Q: The target is a DUF4864 domain-containing protein from Aliiroseovarius, possibly just one domain of it: MRFPTSLLLAMALMLSPAYAQEQSIEDVISSQIDAFGAQDADKAFSYASPTIQSLFGTPEAFGMMVQNGYPMVQNPAELEYVDQITNGSYTLQRLRIQDQSGQDHWFAYEMIVIDGDWRINGVYRIGPIGLSA

The starting binder is a nanobody: QVQLVESGGGLVQAGGSLRLSCAASGRTFNIKIMGWFRQAPGKERESVAAIILRYDVPHYADSVKGRFTISRDNSKNTVYLQMNSLKPEDTAVYYCAAQTGPFGFAESEVDYWGQGTQVTVSS

Where do they meet?

A: Numbering each chain sequentially, without an antibody scheme, the nanobody's CDR1 and CDR2 lie over target strands bearing I85, Y90, L92, E110 and Y124. CDR3 pairs with the backbone of target V123 and reaches a helical patch including F56 and M65. All structures and binding effects here are computed estimates that experiments would have to confirm.

Q: The first trial combines K32S and R54T. In CDR1, K32 grazes target Y124. In CDR2, R54 rests against target Y90, forms a salt bridge with E110 and hydrogen-bonds to N87 through its backbone. Where is this variant predicted to land relative to the start?

A: Far below it, and it cannot be placed reliably on the target. Losing the salt bridge may contribute, but the two substitutions cannot be separated.

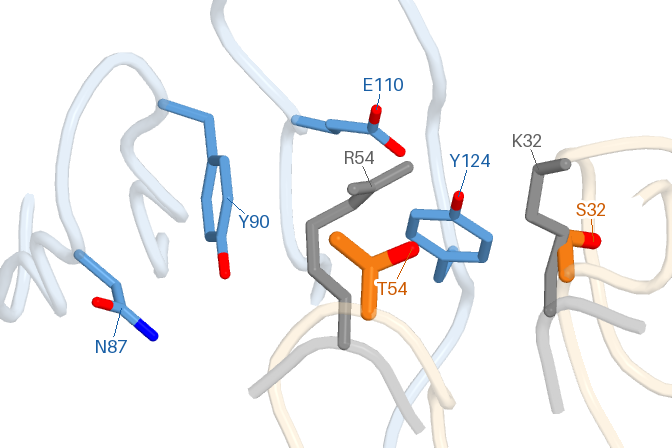
K32S and R54T with target N87, Y90, E110 and Y124, showing old side chains in gray, new ones in orange and target residues in blue. Here and below, any dashes link polar atoms that lie close in one sampled model; the description keeps to bonds found in a majority of the models.

Q: Is K32R alone, replacing that lysine at the edge of target Y124, a predicted improvement on the start?

A: Yes, and it becomes the best design so far. R32 forms a salt bridge with target E110, hydrogen-bonds to Y124 and the N121 backbone, and lies against Y124. Arginine's broad guanidinium group probably engages partners that lysine misses.

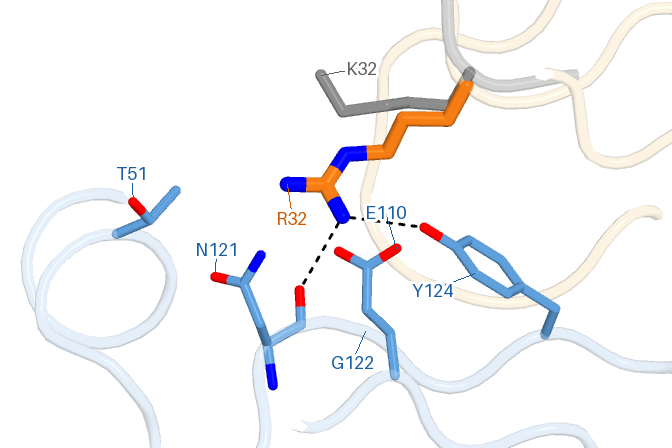
K32R with target E110, N121 and Y124.

Q: Next come Y55F and F103I. In CDR2, Y55 touches target I85, Y90, L92 and E110, hydrogen-bonding to the last. In CDR3, F103 meets target I52, F56, M65, Y70 and V123. In what direction, if any, would predicted binding move?

A: Upward, so both are carried forward. F55 gives up the hydrogen bond but adds contact with target N87 and T91. I103 keeps its neighbours except target I52, while binder G104 loses a hydrogen bond to Y70. Better nonpolar fit may outweigh these losses, though neither substitution can be credited alone.

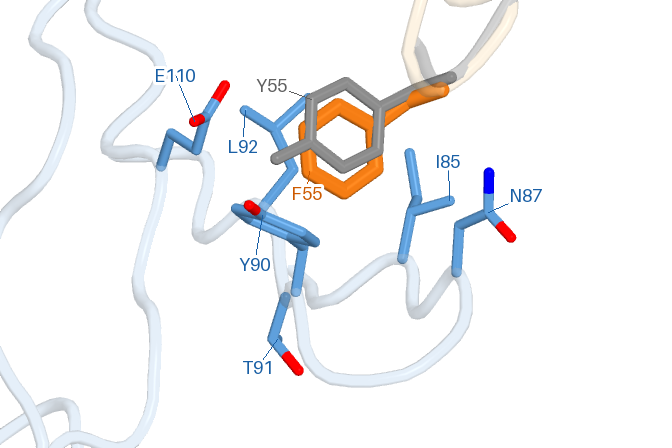
Y55F with target I85, N87, Y90, T91, L92 and E110.

Q: I33 in CDR1 leans on target Y124. Does I33L reduce the predicted affinity?

A: No, it seems steady, and I33 stays. Leucine meets the same ring, suggesting that the branching pattern matters little.

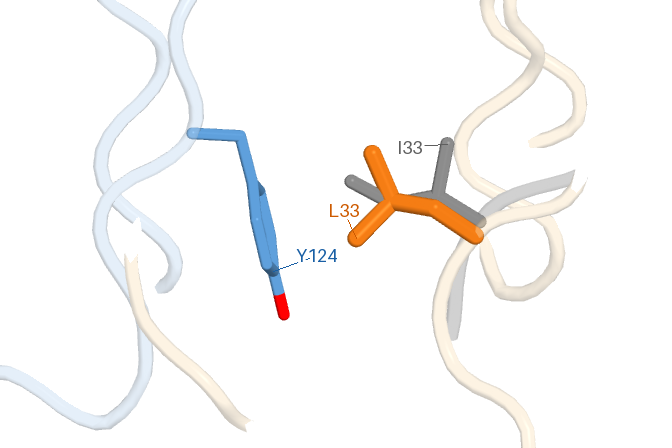
I33L with target Y124.

Q: Binder F55 covers target I85, N87, Y90, T91, L92 and E110. Is F55V favourable or unfavourable in the predictions?

A: Unfavourable. Valine reaches only N87, Y90 and L92, and binder R32 no longer lies against target Y124. It is probably too small to cover this surface as the ring does.

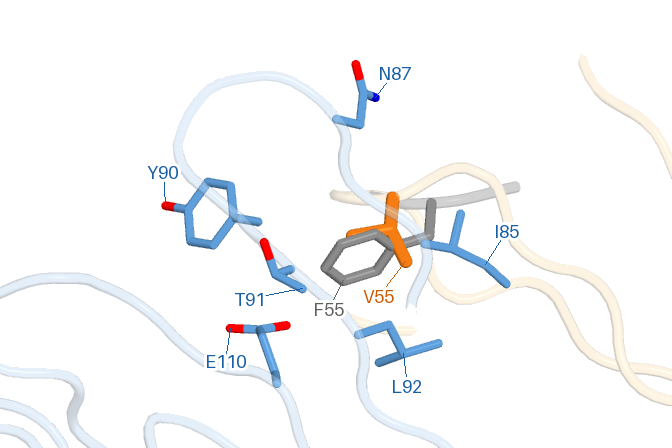
F55V with target I85, Y90, L92 and E110.

Q: Binder R32 bonds with target E110, N121 and Y124. Is predicted binding enhanced by R32G?

A: No, diminished. Glycine only brushes Y124, and added contact between binder R54 and target E110 does not compensate. This supports the idea that the arginine's polar network drives its benefit.

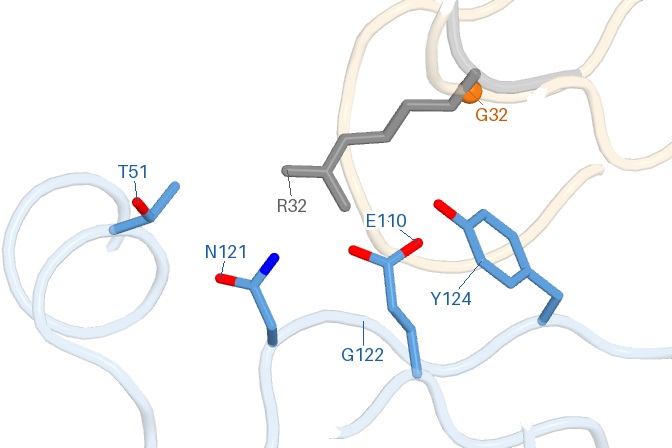
R32G with target E110, N121 and Y124.

Q: F105 in CDR3 makes only glancing contact with target R125. Where is F105W predicted to land relative to the best design so far?

A: Above it, so W105 is kept. Tryptophan also just skims R125, and the contacts do not explain the gain.

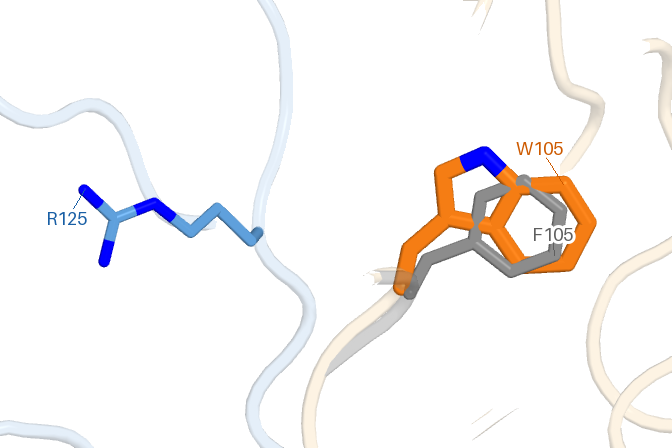
F105W with target R125.

Q: Back at binder I33, against target Y124, is I33V a predicted improvement?

A: No, roughly equal, and it is not adopted. Valine still touches Y124, and binder G104 gains a backbone hydrogen bond with target R125. A slightly smaller aliphatic side chain apparently suffices.

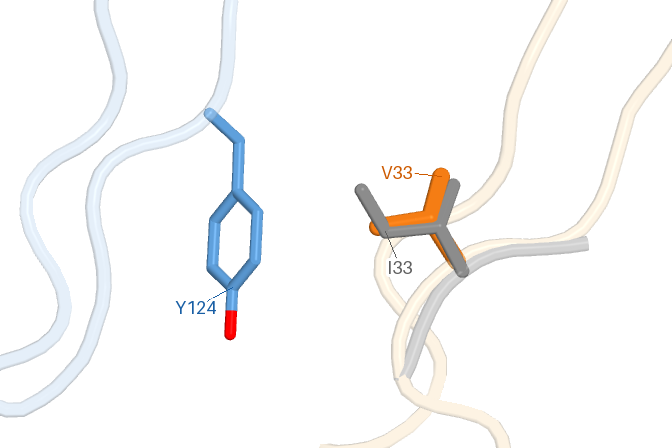
I33V with target Y124.

Q: A106 in CDR3 has no lasting contact with the target. Which way would A106E move predicted binding?

A: It stays put, so alanine remains. The glutamate forms a salt bridge with target R125, and binder G104 bonds to that residue's backbone. Perhaps the cost of taking the charges out of water offsets their attraction.

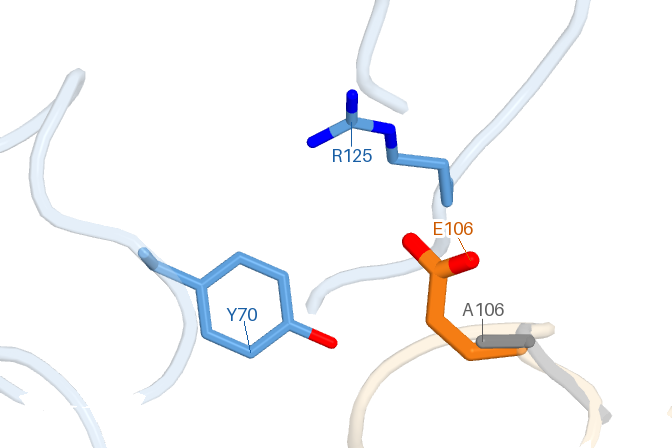
A106E with target Y70 and R125.

Q: The next trial pairs F29S in CDR1 with V110I in CDR3, where neither original residue consistently touches the target. Does predicted affinity fall?

A: No, it seems unchanged, and neither is kept. The new side chains also stay clear of the target, which probably explains the indifference.

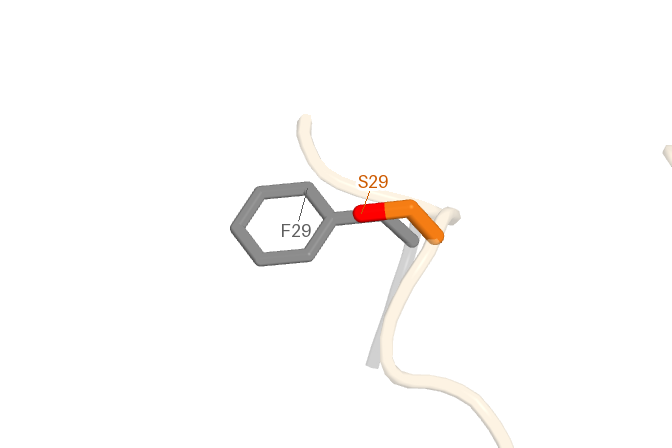
F29S, with no target residue close enough to draw.

Q: Q99 in CDR3 also lacks a regular target partner. Is Q99L expected to be favourable or unfavourable?

A: Neither; it looks neutral, and Q99 stays. Leucine reaches target Y124, binder E109 settles against target Y70, and binder G104 bonds to the R125 backbone. With binder R32, I33 and I52 already around Y124, further coverage may add little.

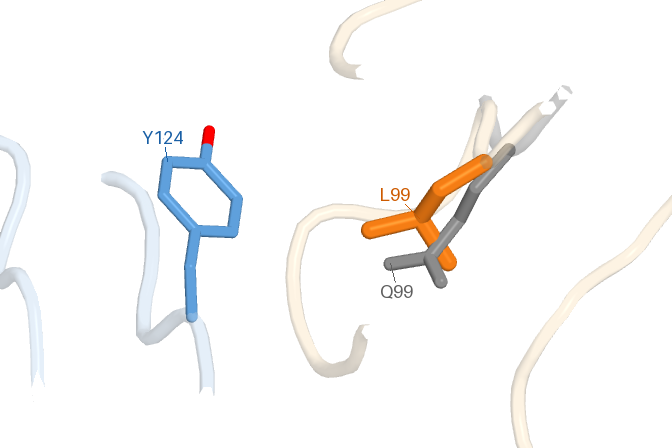
Q99L with target Y124.

Q: Now take R54V with F55W. Binder R54 engages target N87, Y90 and E110, while F55 spans the surface from I85 to E110. Is predicted binding enhanced?

A: No, greatly diminished. Tryptophan keeps the phenylalanine's neighbours and hydrogen-bonds to E110, but valine loses the salt bridge and Y90 contact, only grazing N87. Binder R32 loosens from target N121 and Y124, and binder V57 leaves I85. Both the missing arginine and the bulkier ring could contribute.

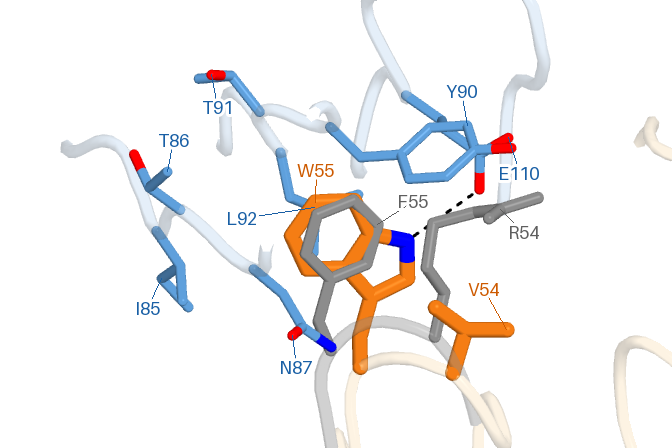
R54V and F55W with target N87, Y90, L92 and E110.

Q: In CDR2, V57 touches target I85 and L92, and H59 touches target R94 and I126. Where do V57Y and H59F together land in the predictions?

A: On par with the best design so far, which stands. Tyrosine keeps the valine's contacts, reaches I126 and hydrogen-bonds to R94, while phenylalanine retains only I126. A gain and a loss may cancel, or both may be unimportant.

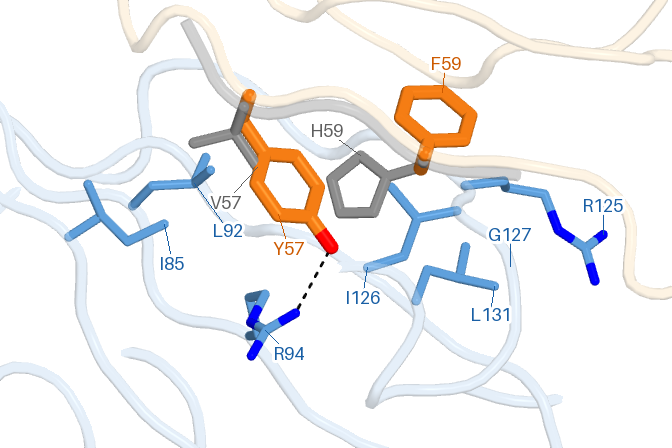
V57Y and H59F with target I85, L92, R94 and I126.

Q: Another trial joins R54V with H59E, replacing the binder's arginine beside target Y90 and E110 and its histidine beside R94 and I126. Is that a predicted improvement?

A: No, a step backward. E59 forms a salt bridge with R94 and touches I126 and G127, and binder I33, I52 and W105 also reach I126. V54 retains Y90 and the N87 backbone bond but loses E110, while binder F55 slips off I85 and N87. The lost arginine is a recurring suspect, though never tested alone.

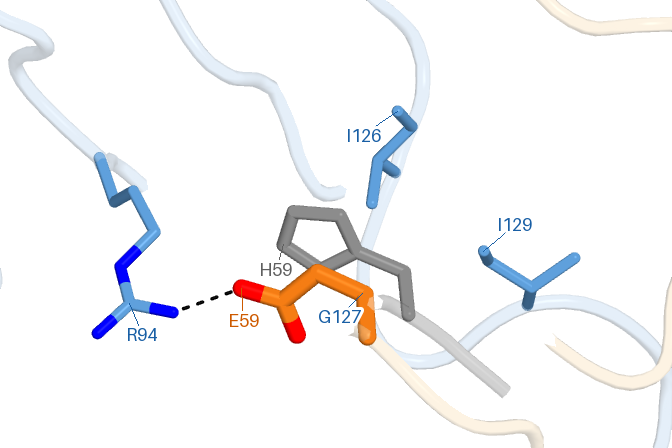
H59E with target R94, I126 and G127.

Q: Consider I33V with G104Y. Binder I33 contacts target Y124, and G104 in CDR3 pairs backbone to backbone with target V123. In what direction would predicted binding move?

A: Sharply downward. V33 still meets Y124, and Y104 keeps the backbone bond while touching Y124 and R125. However, binder I103 loses target V123, and binder E109 loses its hydrogen bond to Y70. Since I33V alone looks neutral, tyrosine is the likely cause, perhaps displacing a loop that needs glycine's compactness or flexibility.

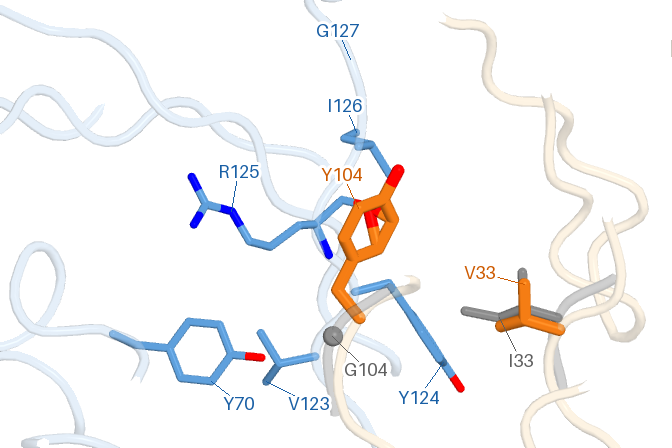
I33V and G104Y with target Y70, V123, Y124 and R125.

Q: Binder V110 has no consistent target contact. Does V110I by itself reduce predicted affinity?

A: No, it holds level, and valine stays. Isoleucine likewise finds no partner. The backbone bond between binder G104 and target R125 reappears, again without evident benefit.

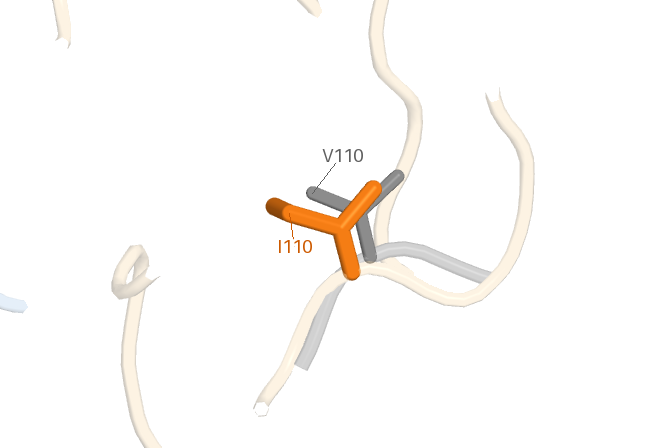
V110I, with no target residue near enough to draw.

Q: P102 in CDR3 nestles against target I52 and L55 and pairs with the V123 backbone. Is P102S predicted to be favourable or unfavourable?

A: Unfavourable. Serine preserves the backbone bond but loses both hydrophobic contacts, and binder R32 loosens from target N121 and Y124. Proline probably supplies nonpolar surface and may also stiffen the loop.

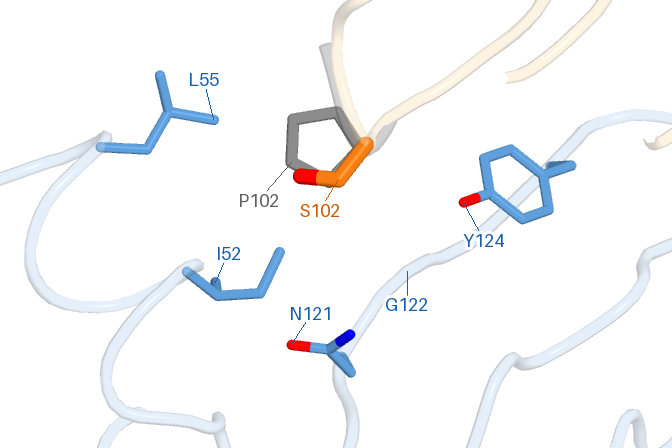
P102S with target I52, L55, N121 and Y124.

Q: Which design is best overall?

A: The one carrying K32R, Y55F, F103I and F105W. It is predicted to bind far better than the start, with a confidently modelled interface: QVQLVESGGGLVQAGGSLRLSCAASGRTFNIRIMGWFRQAPGKERESVAAIILRFDVPHYADSVKGRFTISRDNSKNTVYLQMNSLKPEDTAVYYCAAQTGPIGWAESEVDYWGQGTQVTVSS

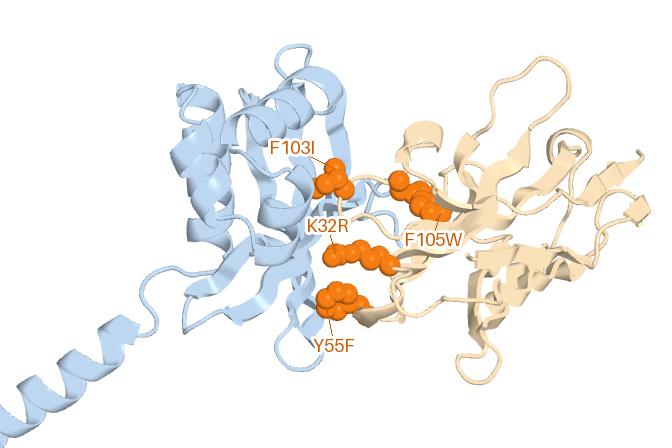
The final complex, with the target pale blue, the binder pale orange and side chains that differ from the start as orange spheres.

Q: What does this target want from a binder?

A: The predictions favour arginine at binder position 32, linking target E110, N121 and Y124, and probably another at 54, also paired with E110. Beside them, they favour phenylalanine at 55 over target I85, Y90 and L92, and accept isoleucine, leucine or valine at 33 against Y124.

In CDR3, they favour proline at 102 against target I52 and L55, a hydrophobic side chain such as isoleucine at 103 against F56, M65 and Y70, and glycine at 104, with the backbone at 102 and 104 bonded to V123. Tryptophan is preferred at 105, for unclear reasons.

They argue against stripping the side chain from 32, shrinking 55 or putting serine at 102, and, from combined substitutions, against replacing R54 or adding bulk at 104. Extra contacts from 57, 99 or 106 bring no predicted gain in the variants tried, so a new bond alone is no reason to expect tighter binding.